# Nanobody design against the ribonuclease P protein component

The ribonuclease P protein component from Gammaproteobacteria poses a problem of charge. It is rich in lysine and arginine, so a binder must accommodate long, flexible, positive side chains while finding nonpolar surface and exposed backbone to hold. All structures and binding effects described here came from computation, not measurement.

Target: MRNPKKKNPNLTKLFSCKSFRVLKKDNGDGFEVSISKKYFKLAVDRNKIKRRIKEIIRKNGYSDFLSNGFVFSVFRPFAELSYENANKEIQEAIEEIKKIS

Starting nanobody: QVKLQESGGGLVQPGGSLRLSCASSVPISSFDLMGWYRQAPGKQRELVAGIYRSGLTGYADSVKGRFTISRDDAKNTVFLQMNSLTTEDTAVYYCNARDFLDGSMENYWGQGTQVTVSS

In silico complex, binder last:
Amino acid sequence: MRNPKKKNPNLTKLFSCKSFRVLKKDNGDGFEVSISKKYFKLAVDRNKIKRRIKEIIRKNGYSDFLSNGFVFSVFRPFAELSYENANKEIQEAIEEIKKIS
Amino acid sequence: QVKLQESGGGLVQPGGSLRLSCASSVPISSFDLMGWYRQAPGKQRELVAGIYRSGLTGYADSVKGRFTISRDDAKNTVFLQMNSLTTEDTAVYYCNARDFLDGSMENYWGQGTQVTVSS
């Protein structure tokens, strides 16, 4: 039986795939990459992931996603993606989100 | 088992209005995103309007200002109010629901309802 999700008044899920999820804070500002210390124990690895995501967004002309309260929540499979595949997946996600915004 | 059922389609004159409904067999609060798509003969299915669980909405450029999507969680129903209809709006309209899971996305479709705008 399918149960209602609990309402989260400050955070809306916009897209999900194997490697990450994109969310948006209501009336939020800034940009965030959420990375679980459970799966990514070294700070240097988490910082590399954050930089890669920001660079991909910037290089593809999606700079509006580096503000306005967007959150990228990263899952373990992201670490196994090449730059090219990470780029492709992030482009696909943002293009899907833009269809509704 | 998720089931979506559209209703409210029909024949209408240009300039007229219709209100589509999409009833869900499960609480619509269980989905992250619901929306309406349409497919005219010989064309690809295209997004018309979407509504997130938070209430955030978005519209295709071709329908902005004329169509309004809304939801009523108590009735497990999503609506599309369509005003100022033109022949270009003639299509089968489909309800869609999406659930953004950890590491995947589930996608559900209704059977569609025909909207025909004709003199």

Numbering runs sequentially along each chain, not by an antibody scheme. The starting nanobody was the first baseline, and each mutant carried one edit to the baseline then current.

Mutant 1. S104→P replaced a CDR3 serine that shared a backbone hydrogen bond with target S16. In the model, it appeared to impair binding. Proline made no steady contact, and binder L101 also lost its bond to S16, although G103 gained one. The rigid ring probably disturbed the loop's alignment with that strand.

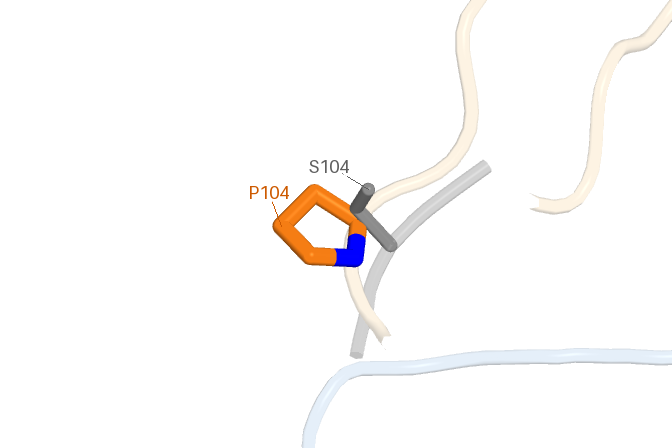
S104→P is shown with the old side chain gray and the new one orange; target residues, blue in these close-ups, are too distant to appear here. Each close-up shows one of several predicted models, with close polar atoms joined by dashes; the text counts only contacts that most of the models share.

Mutant 2. Y52→R changed a CDR2 tyrosine lying against target T12, L14 and I100. The prediction was far worse than for the baseline. No reliable pose emerged, so the cause was unclear, though the aromatic packing may have been needed in this version of the loop.

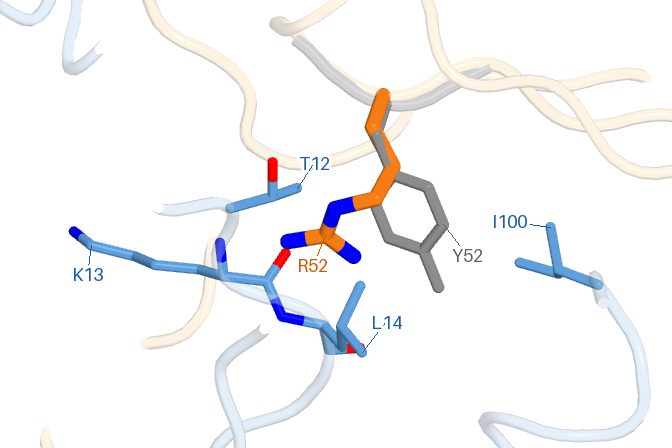
Y52→R is overlaid on the earlier pose with target T12, K13, L14 and I100.

Mutant 3. L101→P altered a CDR3 residue whose backbone hydrogen-bonded to target S16 and R21. Set against the baseline, its predicted binding was indistinguishable. Proline kept those bonds, while binder S29 and R53 lost theirs to target K5 and K6. The leucine side chain seemed dispensable, but the edit was not retained.

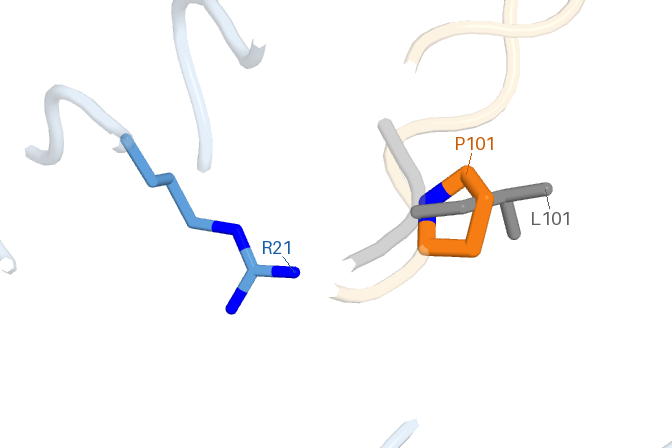
L101→P is shown beside target R21.

Mutant 4. S54→P removed a CDR2 serine that touched and hydrogen-bonded to target T12. This appeared to enhance modeled binding greatly, and the mutant became the baseline. Proline had no lasting contact itself, but neighboring R53 took over the bond to T12 and formed a salt bridge with target D26. Several CDR1 contacts with the target's N-terminal segment disappeared. Proline may have set the loop in a shape that positioned R53 better.

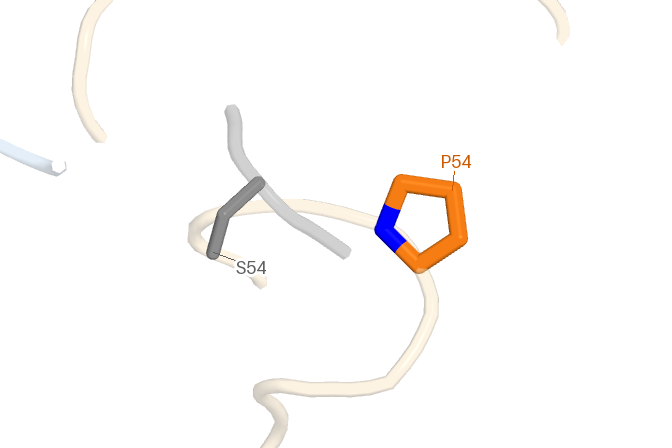
S54→P is shown with the old binder overlaid on the new pose and no target residue near enough to draw.

Mutant 5. Y52→R was tried again, now alongside P54, where the tyrosine touched target T12, K13, L14 and I100 and bonded to the L14 backbone. The prediction came out better, and the edit was carried forward. Arginine lay against L14 and I100 and hydrogen-bonded to both backbones, although binder G58 and L101 lost bonds to target I100 and R21, respectively. The contrast with mutant 2 suggested that arginine's reach helped only once P54 had reshaped its setting.

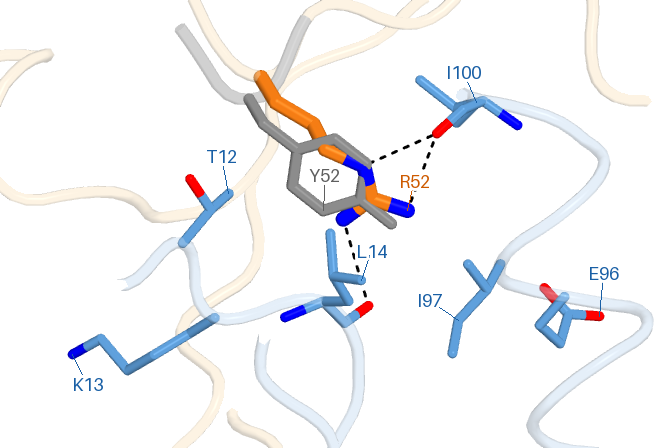
Y52→R is shown among target T12, K13, L14, E96, I97 and I100.

Mutant 6. M105→Q changed a CDR3 methionine that only grazed target S16. Compared with the baseline, its computed binding was about the same. Glutamine added a hydrogen bond to the S16 backbone, perhaps merely replacing one to water. The baseline kept methionine.

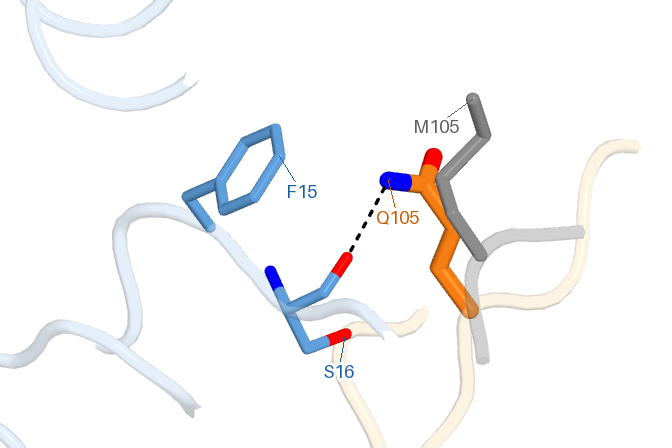
M105→Q is shown near target F15 and S16.

Mutant 7. F100→Y added a hydroxyl to the CDR3 ring that lay along target K13 through S16, at a position whose backbone bonded to target R21. Modeled binding appeared severely impaired. Tyrosine kept the packing, traded the R21 bond for bonds to K13 and L14, and came with a salt bridge between binder R98 and target E96. These contacts did not explain the drop, though burying a hydroxyl may have been costly.

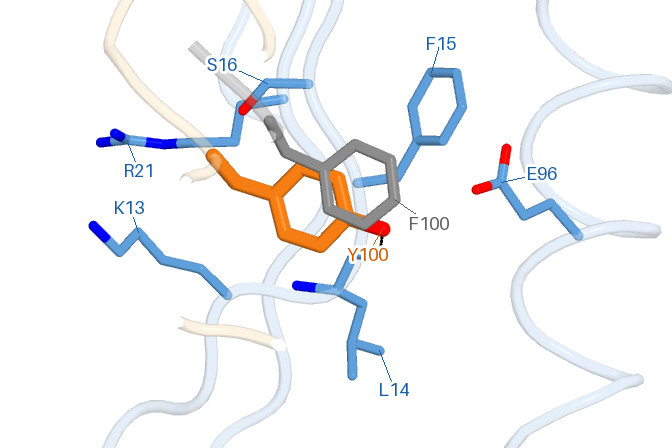
F100→Y is shown with target K13, L14, F15, S16, R21 and E96.

Mutant 8. D32→R reversed the charge of a CDR1 aspartate that formed a salt bridge with target K13. The prediction was far worse. The model found no dependable pose, plausibly because attraction to the lysine had become repulsion.

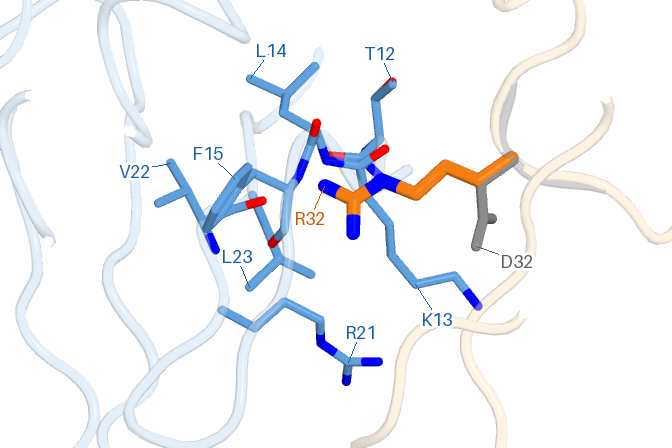
D32→R is overlaid on the earlier pose with target T12 through F15 and R21 through L23.

Mutant 9. L33→T replaced a CDR1 leucine resting on target I100. Against the baseline, its predicted binding was greatly inferior. No pose could be trusted, but the shorter, more polar threonine probably covered the isoleucine poorly.

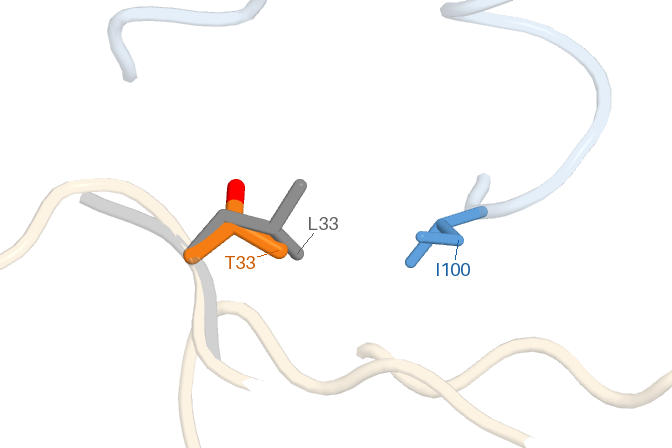
L33→T is overlaid on the earlier pose beside target I100.

Mutant 10. L56→K changed a CDR2 leucine that leaned on S101, the target's last residue. This appeared to weaken modeled binding sharply. The complex had no convincing pose; exchanging a branched nonpolar side chain for a flexible cation may have cost packing against an already basic protein.

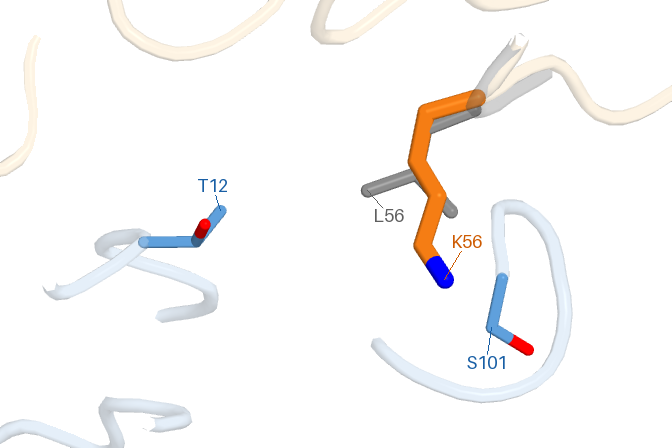
L56→K is overlaid on the earlier pose with target T12 and S101.

Mutant 11. G103→K gave a side chain to a CDR3 glycine that lightly brushed target C17, K18 and F75. The computed result was worse than the baseline. Lysine did pack against F75, but positive charge near K18, or the loss of glycine's flexibility, may have outweighed that.

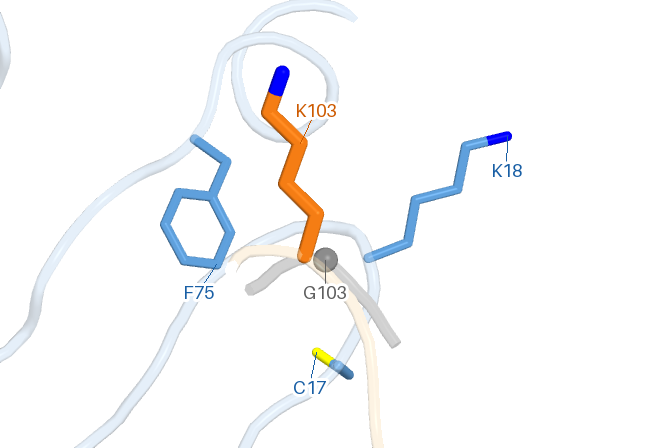
G103→K is shown with target C17, K18 and F75.

Mutant 12. R52→S shortened the CDR2 arginine that contacted target L14 and I100 and bonded to their backbones. Set beside the baseline, its predicted binding was much poorer. No credible pose remained. Serine was presumably too short to span a space that tyrosine and arginine had each filled.

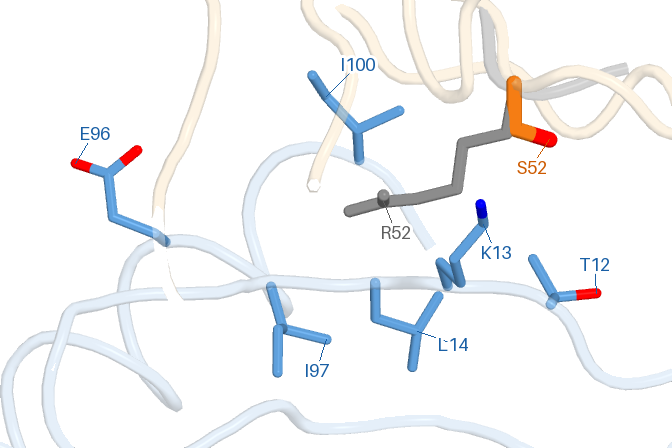
R52→S is overlaid on the earlier pose with target T12, K13, L14, E96, I97 and I100.

Mutant 13. S104→P was revisited on the newer baseline, where the serine still shared a backbone bond with target S16. It appeared to impair modeled binding heavily. Proline touched target K18 instead, binder F100 lost its bond to R21, and D102 left F75. New bonds to target K13 and E96 did not compensate. As in mutant 1, proline's ring and missing amide hydrogen probably disrupted the pairing with S16.

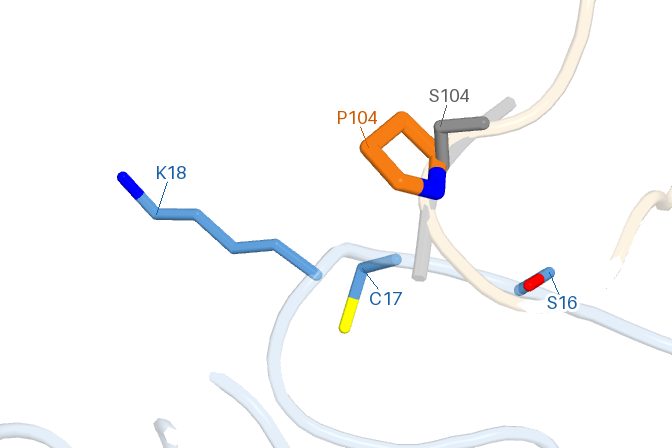
S104→P is shown with target S16, C17 and K18.

Mutant 14. I51→V trimmed a CDR2 isoleucine in marginal contact with target I100. The prediction was roughly equivalent, and the baseline stood. Valine was just as peripheral, and binder F31 gained a backbone bond to target K7. The lost methyl group seemed to matter little.

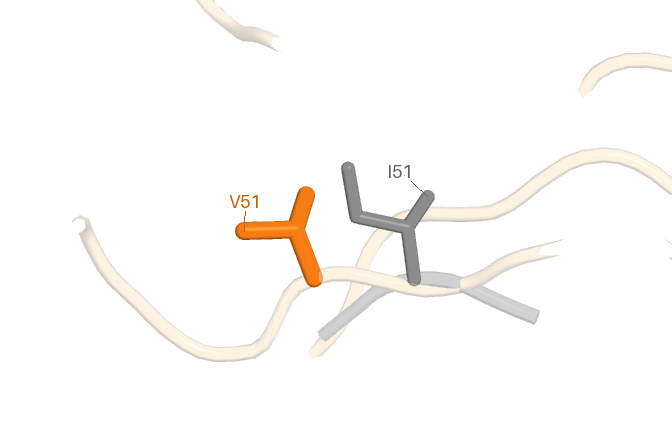
I51→V is shown with no target residue near enough to draw.

Mutant 15. G58→A added a methyl group to a CDR2 glycine that skimmed target K99 and I100. Relative to the baseline, its computed binding was far inferior. With no reliable pose to inspect, crowding of the target's C-terminal end was only a plausible explanation.

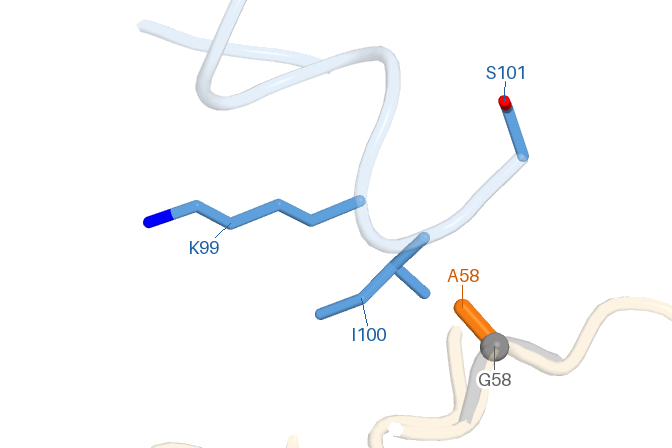
G58→A is overlaid on the earlier pose with target K99, I100 and S101.

Mutant 16. G50→M enlarged another CDR2 glycine in faint contact with target I100. Modeled binding appeared to suffer greatly. Methionine pressed against I100, but binder L47 lost its packing there, R52 lost its bond to that backbone, and L56 left target S101. Despite new polar contacts with target K13, R21 and E96, the bulk seemed to have pushed the target's tail out of place.

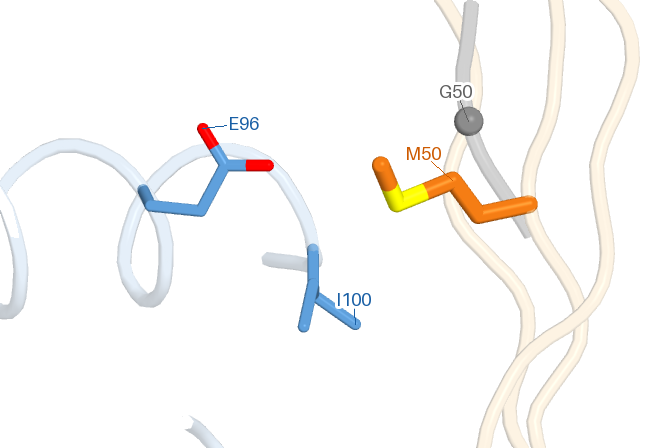
G50→M is shown with target E96 and I100.

Mutant 17. D102→E lengthened a CDR3 aspartate that formed a salt bridge with target R21 and touched F75. The prediction was better, and this mutant became the baseline. Glutamate kept the same partners, so the contacts alone did not explain the gain. Its extra methylene may have allowed a more relaxed salt bridge.

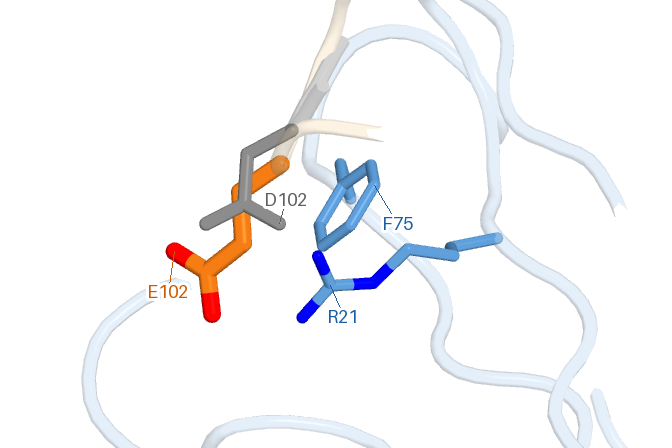
D102→E is shown with target R21 and F75.

Mutant 18. R53→E reversed the charge of the CDR2 arginine that hydrogen-bonded to target T12 and paired with D26. Set against the baseline, its predicted binding was far weaker. The pose became uncertain, probably because glutamate would repel D26 regardless of the target's overall positive charge.

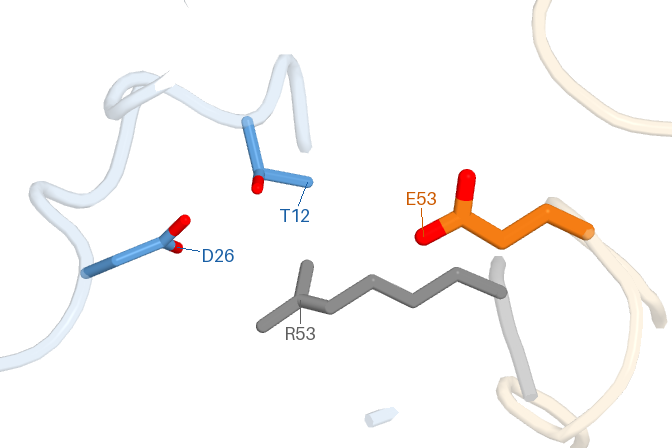
R53→E is overlaid on the earlier pose with target T12 and D26.

Mutant 19. E102→F put an aromatic ring in place of the CDR3 glutamate that paired with target R21 and touched F75. This appeared to impair modeled binding. Phenylalanine lay against both residues but could not form the salt bridge, suggesting that charge was worth more here than nonpolar contact.

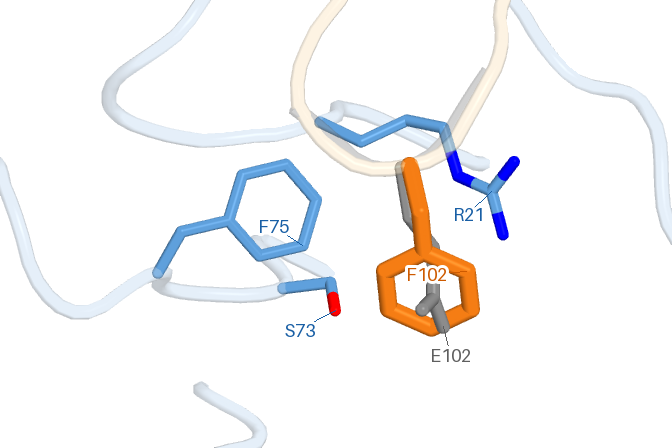
E102→F is shown with target R21, S73 and F75.

The best design overall was mutant 17, which combined S54→P, Y52→R and D102→E. It was predicted to bind far better than the starting nanobody, with a confidently modeled interface.

Final nanobody: QVKLQESGGGLVQPGGSLRLSCASSVPISSFDLMGWYRQAPGKQRELVAGIRRPGLTGYADSVKGRFTISRDDAKNTVFLQMNSLTTEDTAVYYCNARDFLEGSMENYWGQGTQVTVSS

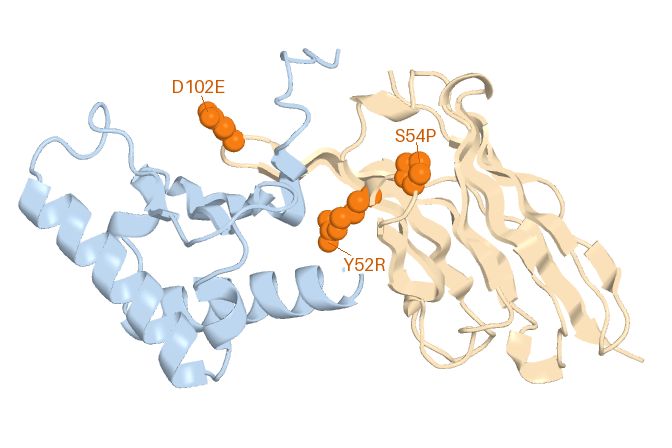
The final complex is shown with the target pale blue, the binder pale orange and the side chains that differ from the start as orange spheres.

The predictions favored a binder that held both the target's T12 to S16 strand and its C-terminal end. Along the strand, they favored phenylalanine at binder position 100, with the backbones of 101 and 104 bonded to target S16. Around the C-terminal end, they favored leucines at binder 33 and 56, with L47 also in contact, and glycines at 50 and 58 that seemed to leave room for target I100. Arginine at binder 52 linked the two regions, but was favored only with proline at 54.

Charge was best matched locally: binder D32 to target K13, an acid at binder 102, preferably glutamate, to target R21, and binder R53 to target D26. Binder S30, F31 and D99 also held target R2, though they were never edited, while the edits at 51, 101 and 105 made little predicted difference. The predictions argued against reversing the charges at 32 and 53, enlarging the glycines at 50, 58 and 103, making 33 or 56 polar, and placing serine at 52, tyrosine at 100 or proline at 104. New contacts alone were a poor guide, since several mutants gained them while their predicted binding fell.